Researcher: The target is a SnoaL-like domain-containing protein.

Target sequence: MSNTVSTLLLRNLHDVFGEIDPTRRRAAIDEIFHEDAVFCDPKGGIFRGRDEIDRIATVIKASHPDFHYQPISQPEEMGDGGRVRWVSGSPGKPPAYAGTDFAIVRDGKIAAVYLFFDDLPN

Starting binder: MSEREARAEALENLLRILDREPSPEELQEVHEYHKESVASPPGAPPADRAAARVLGEIFAQYPVDTPNAELRAVLRRWLRELD

Structure prediction before any mutation:
């Protein structure tokens, strides 16, 4: 499977953080993240490897089971890196969060993700 | 969003969380995540600030290993009491 930086950024939003089913979510993590990948969360967490990434994703989904994560612009690529800006919240309600995921990709899989919270768009 | 609306939304979200039958350990992680979200820039939305408060209130009265059915009953009562 060949994945671009843009595809991987979007799959992380939809197939990991948008996926309530823990088996499908773990399968997506296994497919798109390297086994030594790093996920950096603004709440002070650095999560190393697929098990820890699955754990934080599980906590985030457990905290907001009905949240969608929607890109608000096209992903932007630069070499092996890229970013996507998104909003999240319950369907049919104003967004609760806005953020930016910056990813570094190696050999068609995510090597690192850095998540930043942004101000909600006007 | 008013304080009352934020608390109502928080209670409804916590009921959705309990409907998925979390373990005591998962509930503790949810509580810690909400507290961290409130403490982290740029802060949390009103409903998540309210959820952190509600979680603090319920766990001040009930251990985190209280059966989910009992926690749900408490949260439903608190939601009814908002009016």
């Amino acid at each position: 499977m060949s994945n671009t930086v843009s595809t991987l950024l979007l799959r992380n939003l939809h197939d990991v953080f948008g996926e309530i089913d823990p088996t499908r979510r773990r399968a997506a993590i296994d497919e798109i993240f390297h086994e030594d990948a790093v996920f950096c969360d603004p709440k002070g967490g650095i999560f190393r490897g697929r098990d820890e990434i699955d754990r934080i994703a599980t906590v985030i989904k457990a905290s907001h089971p009905d949240f969608h994560y929607q890109p608000i612009s096209q992903p932007e690529e630069m070499g092996d890196g890229g970013r996507v800006r998104w909003v999240s919240g319950s369907p049919g309600k104003p967004p609760a969060y806005a953020g930016t995921d910056f990813a570094i990709v190696r050999d068609g899989k995510i090597a690192a993700v850095y998540l930043f919270f942004d101000d909600l768009p006007n | 969003m008013s304080e009352r609306e934020a608390r109502a939304e928080a209670l409804e979200n916590l009921l959705r969380i309990l409907d998925r039958e979390p373990s005591p350990e998962e509930l503790q992680e949810v509580h810690e995540y909400h507290k961290e979200s409130v403490a982290s820039p740029p802060g949390a939305p009103p409903a998540d600030r309210a959820a952190a408060r509600v979680l603090g209130e319920i766990f001040a009265q009930y251990p985190v290993d209280t059966p989910n059915a009992e926690l749900r009953a408490v949260l439903r009562r608190w939601l009814r009491e908002l009016d």

Modeller: Every structure and binding outcome here is a prediction from a modelled interface, not a measurement.

Researcher: Does the change D48L hurt the binder's binding?

Modeller: No, predicted binding is essentially unchanged, so the starting design remains the baseline. Asp48, in binder helix 3, hydrogen-bonds to target His64 and Tyr97. Leucine gives up those bonds but lies against target Tyr97 and Phe117, which may compensate, though contacts elsewhere also shift.

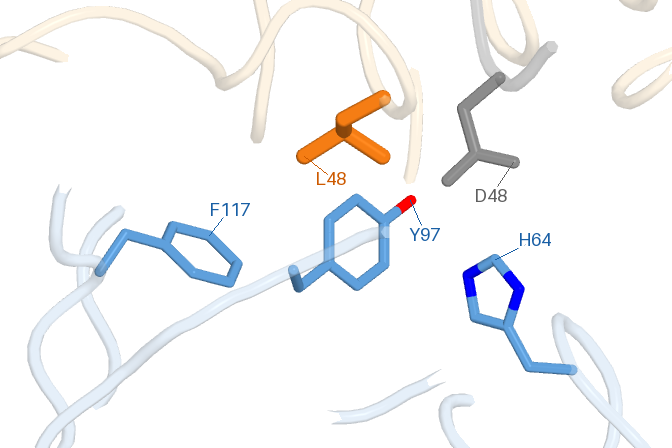
D48L beside target His64, Tyr97 and Phe117, with the old side chain gray, the new one orange and target residues blue. Throughout, dashed lines are the polar contacts of just the one model drawn; the text counts only contacts that most of the models share.

Researcher: Estimate whether P42R improves, impairs or maintains binding.

Modeller: It likely maintains it, and the baseline stays. The binder's loop residue Pro42 rests on target Phe117. Arginine keeps that contact, bonds to the same residue's backbone, touches target Asp118 and forms a salt bridge with Asp119. Binder Ser40 loses target Lys43, but the contacts don't clearly explain why nothing is gained.

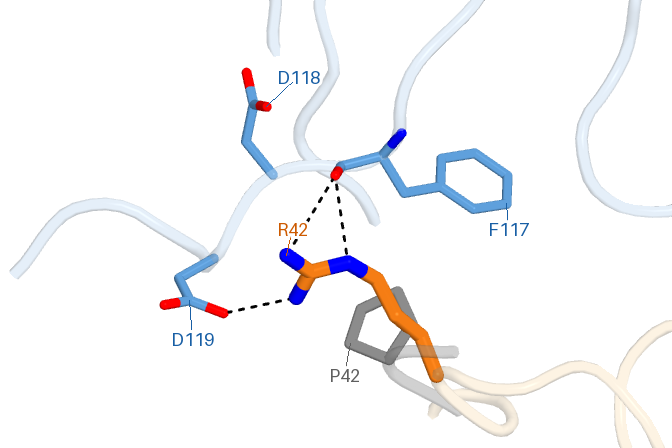
P42R with target Phe117, Asp118 and Asp119.

Researcher: What happens to binding in the D48Q candidate?

Modeller: It likely goes down, so Asp48 stays. Glutamine still touches target Tyr97 but loses the hydrogen bonds to it and His64. Unlike leucine, it gains no contact with target Phe117, which may leave that loss uncompensated.

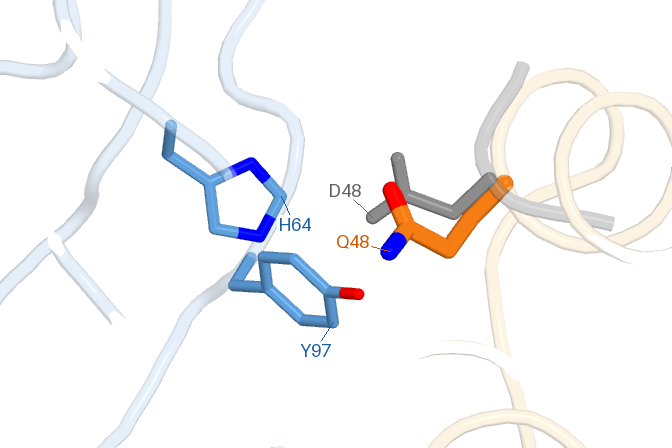
D48Q with target His64 and Tyr97.

Researcher: After E26L, how well does this binder bind?

Modeller: Probably far better than before, and this becomes the baseline. Glu26, in binder helix 2, has no lasting contact with the target, whereas leucine settles against Val59 and Ala62 on a target helix. Covering these nonpolar side chains plausibly drives the gain, since a charged glutamate is costly to bury there.

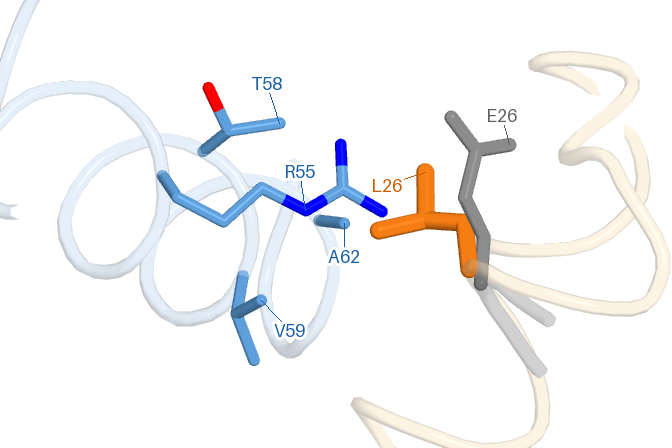
E26L with target Arg55, Thr58, Val59 and Ala62.

Researcher: E29L would impair recognition of the target. True?

Modeller: True, recognition is predicted to suffer, so the change is dropped. Glu29, in binder helix 2, forms a salt bridge with target Arg55 and leans on Val59. Leucine keeps only the valine contact, and probably makes a poor neighbour for the positive arginine.

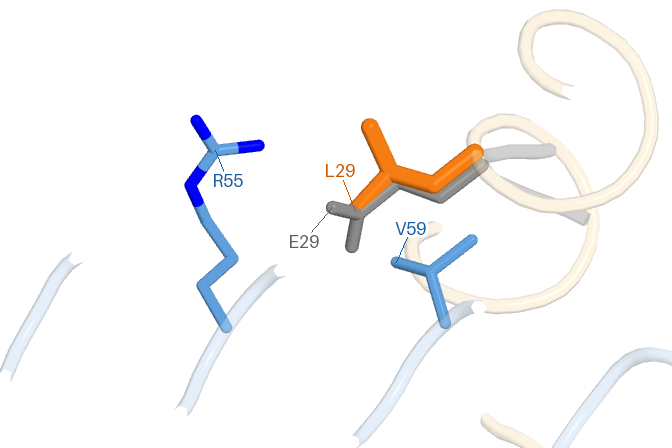
E29L with target Arg55 and Val59.

Researcher: Does V30N give the target a stronger partner than the baseline?

Modeller: No, a far weaker one is predicted, so Val30 stays. This helix 2 valine fits against target Ala62 and Ser63. Asparagine trades that fit for a hydrogen bond to Ser63, while binder Asn13 loses its bond to that residue's backbone. The polar amide seems a poor substitute for nonpolar packing.

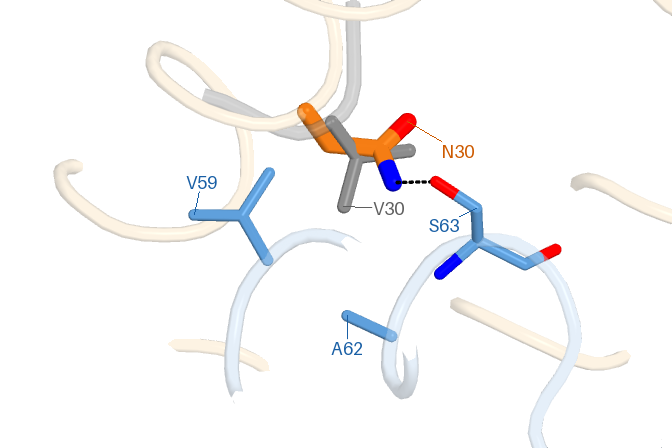
V30N with target Val59, Ala62 and Ser63.

Researcher: Does E29D hurt binding?

Modeller: No, modelled binding is essentially unchanged, and the baseline keeps Glu29. The shorter aspartate still touches target Val59 but loses the salt bridge to Arg55. Since leucine also loses it and fares worse, a negative or polar group near the arginine may matter more than the bridge itself.

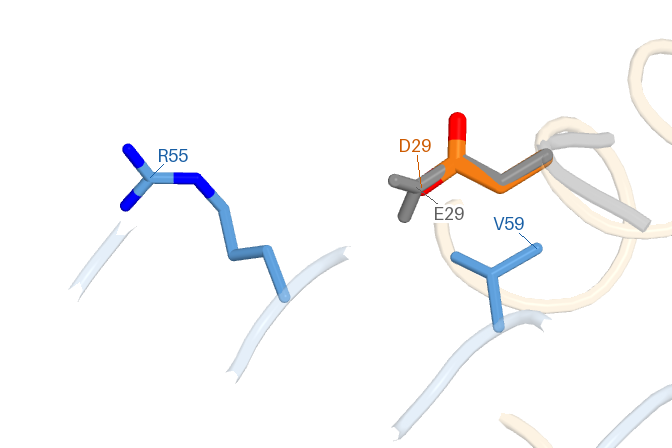
E29D with target Arg55 and Val59.

Researcher: Would you expect V30I to improve, impair or maintain binding?

Modeller: It likely maintains it, so Val30 remains. Isoleucine meets target Ala62 and Ser63 just as valine does. Both are branched and nonpolar, and the extra carbon finds no new partner.

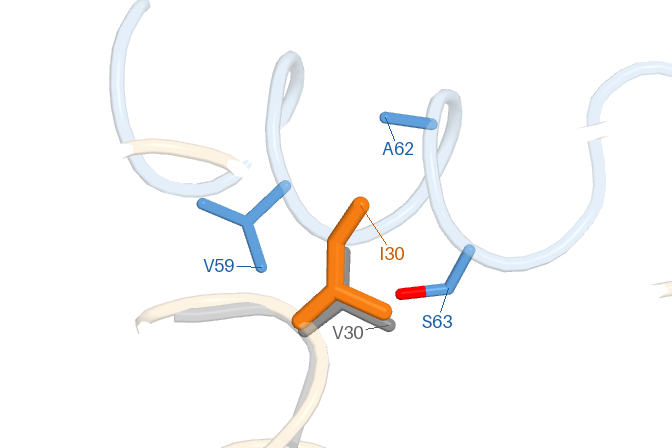
V30I with target Val59, Ala62 and Ser63.

Researcher: What happens to binding with Y33W?

Modeller: It likely falls, so Tyr33 is kept. In the baseline, this helix 2 tyrosine hydrogen-bonds to target Asp41 and nestles among Lys43, Gly44, Ile56, Val59 and Ile60. Tryptophan reaches target Ser63 but loses Asp41, Gly44 and Ile56. The site appears to suit tyrosine's smaller ring and its hydroxyl.

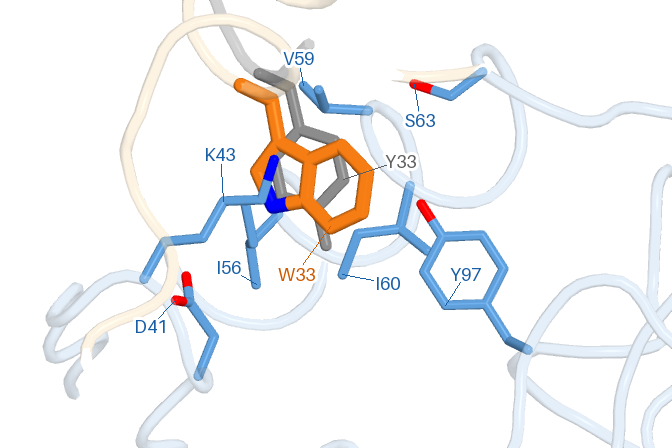
Y33W with target Asp41, Lys43, Ile56, Val59, Ile60, Ser63 and Tyr97.

Researcher: How well does the binder bind after P45F?

Modeller: Probably less well, and the baseline stands. The binder's loop residue Pro45 sits against target Ala96 and Tyr97. Phenylalanine keeps Tyr97 but exchanges Ala96 for target Phe117. Proline's compact ring may fit this strand surface better, or help hold the loop's shape.

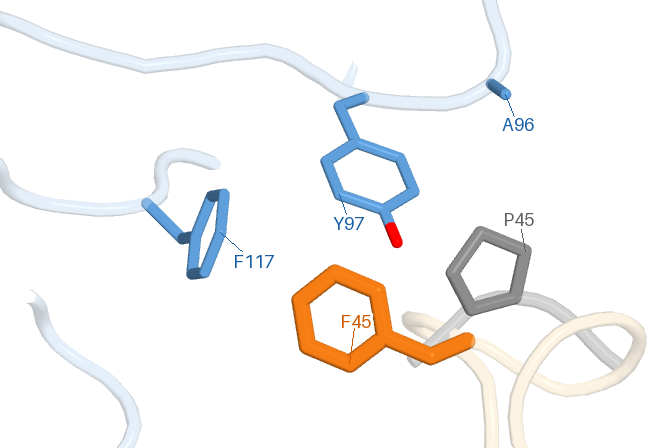
P45F with target Ala96, Tyr97 and Phe117.

Researcher: S40E would impair recognition. True?

Modeller: True, weaker recognition is expected, so Ser40 stays. This binder loop serine only grazes the target's Pro42 and Lys43. Glutamate makes no stable contact, even with that oppositely charged lysine. So small a contact loss doesn't readily explain the decline.

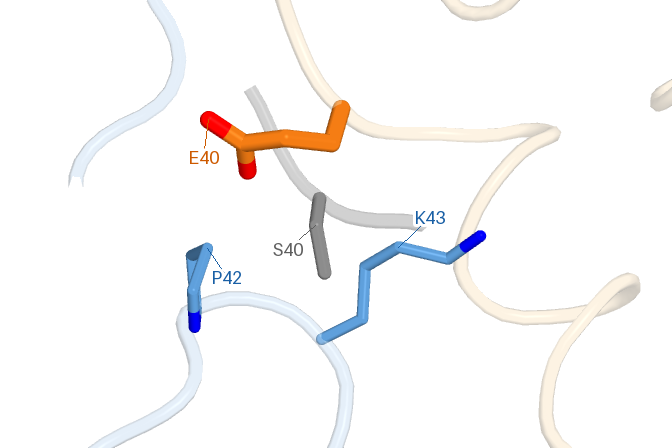
S40E with target Pro42 and Lys43.

Researcher: Does H34Y make a stronger partner than the baseline?

Modeller: Yes, a stronger one is predicted, and it joins E26L in the baseline. His34, in binder helix 2, just brushes target Ser63 and His64. Tyrosine lies against both and hydrogen-bonds to the Ser63 backbone. Its larger ring probably fills the space at the end of the target helix better.

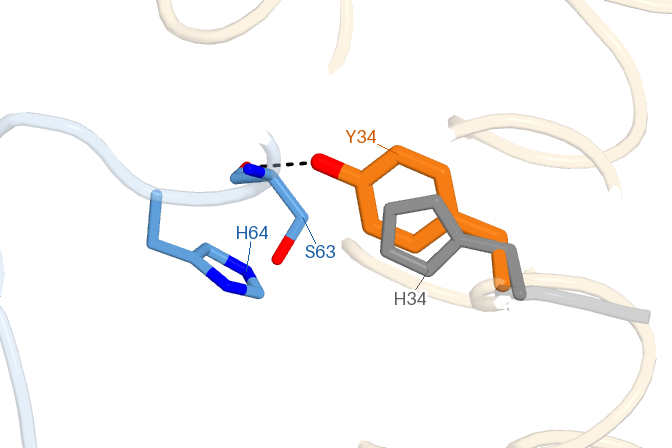
H34Y with target Ser63 and His64.

Researcher: Does Y34F hurt binding?

Modeller: No, predicted binding is about the same, and Tyr34 is retained. Without the hydroxyl, phenylalanine loses the backbone hydrogen bond but still covers target Ser63 and His64. That suggests the ring's fit supplies most of tyrosine's benefit.

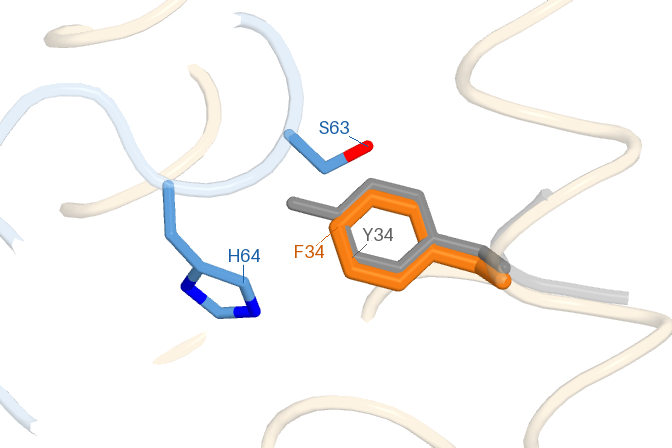
Y34F with target Ser63 and His64.

Researcher: Estimate whether L26Q improves, impairs or maintains binding.

Modeller: It likely impairs it severely, so Leu26 stays. Glutamine loses leucine's hold on target Val59 and Ala62 and finds nothing steady in return. Neutral glutamine and charged glutamate both fall well short of leucine, which points to a need for nonpolar surface, beyond simply removing a charge.

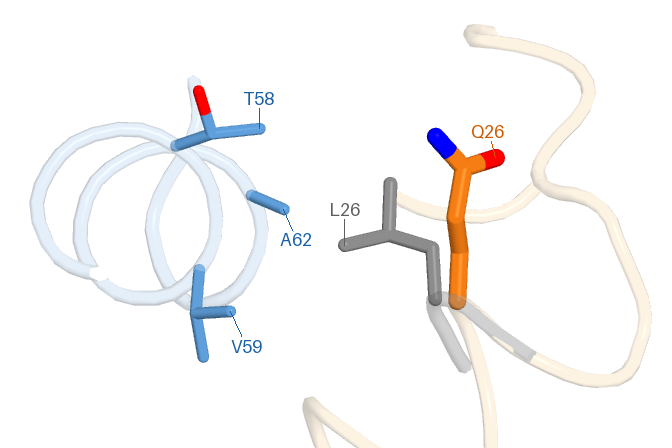
L26Q with target Thr58, Val59 and Ala62.

Researcher: What happens to binding in the Y34P candidate?

Modeller: It likely drops sharply, and the change is discarded. Proline loses tyrosine's contacts with target Ser63 and His64 and only skims Lys43. The binder shifts on the target, and its Ser37 no longer rests against that lysine. Lacking a backbone amide hydrogen, proline may distort helix 2.

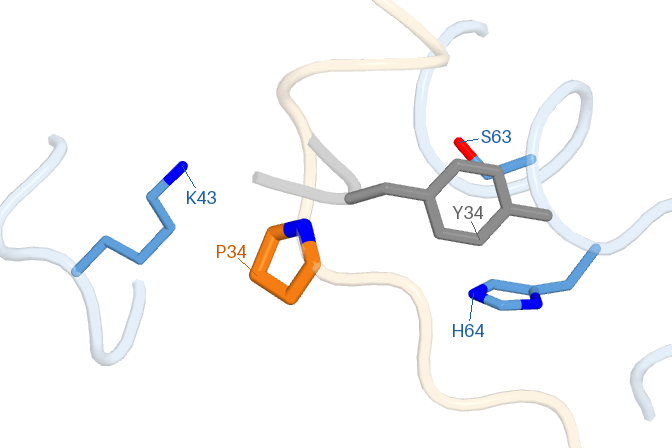
Y34P with target Lys43, Ser63 and His64.

Researcher: After L26V, how well does it bind?

Modeller: Probably less well than the baseline, which keeps Leu26. Valine loses target Val59 and makes only glancing contact with Arg55 and Ala62, while binder Asn13 loses its bond to target Ser63. Although nonpolar, valine seems too short to cover the patch.

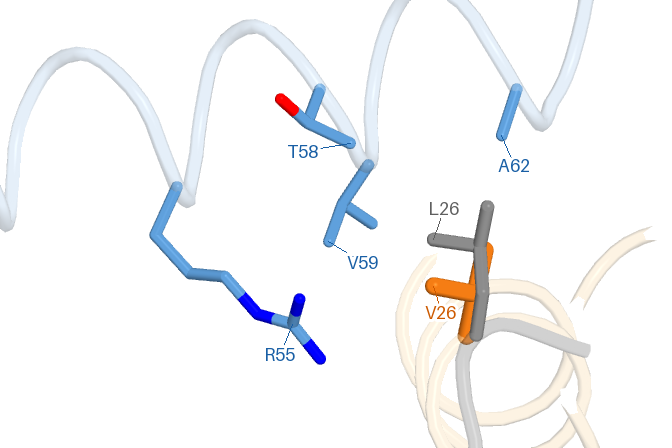
L26V with target Arg55, Thr58, Val59 and Ala62.

Researcher: R16F would impair recognition of the target. True?

Modeller: Not true; predicted recognition holds steady, and the baseline is unchanged. Arg16, in binder helix 1, forms a salt bridge with target Asp66, whereas phenylalanine leans on target Pro65. Binder Asn13 loses its hydrogen bond, and binder Pro42 gains target Asp118 and Asp119. These gains and losses may cancel.

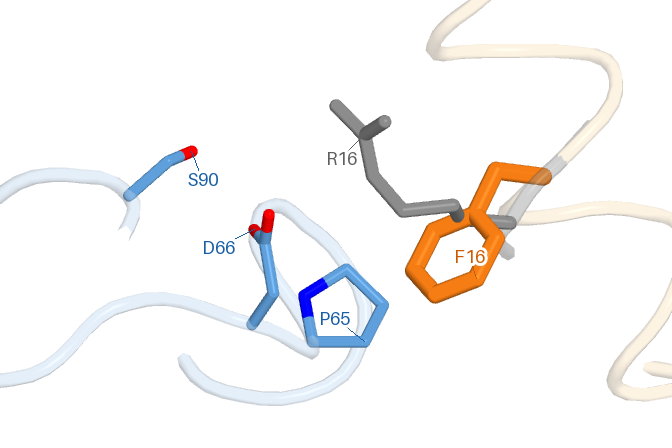
R16F with target Pro65, Asp66 and Ser90.

Researcher: Which design is best overall?

Modeller: E26L+H34Y, which is predicted to bind far better than the start, with a confidently modelled interface.

Final binder: MSEREARAEALENLLRILDREPSPELLQEVHEYYKESVASPPGAPPADRAAARVLGEIFAQYPVDTPNAELRAVLRRWLRELD

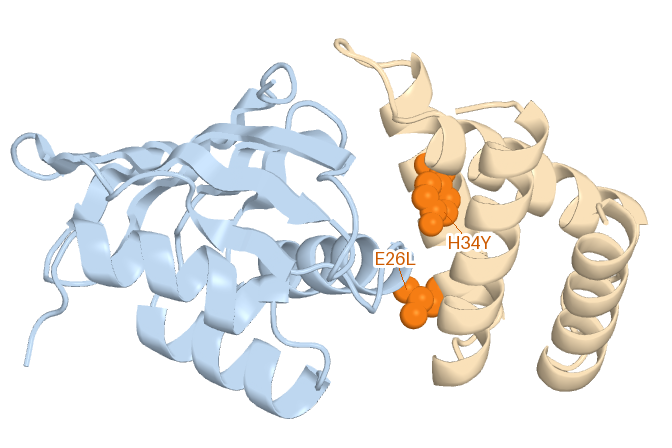
The final complex, with the target pale blue, the binder pale orange and the E26L+H34Y side chains as orange spheres.

Researcher: What does this target want from a binder?

Modeller: The predictions favor close nonpolar packing of binder helix 2 along target Ile56 to His64. That means leucine at binder position 26 to reach target Val59 and Ala62, valine or isoleucine at 30, tyrosine at 33 with its bond to target Asp41, and tyrosine or phenylalanine at 34.

Around that core, they favor an acidic residue at binder position 29 near target Arg55, serine at 40, proline at 45, and either hydrogen-bonding aspartate or nonpolar leucine at 48. Binder positions 16 and 42 tolerate the changes tried, and gaining or losing a salt bridge there makes little predicted difference.

They disfavor polar side chains at 26 or 30, the shorter valine at 26, leucine at 29, bulkier rings at 33 or 45, glutamate at 40, glutamine at 48, and proline within the helix at 34.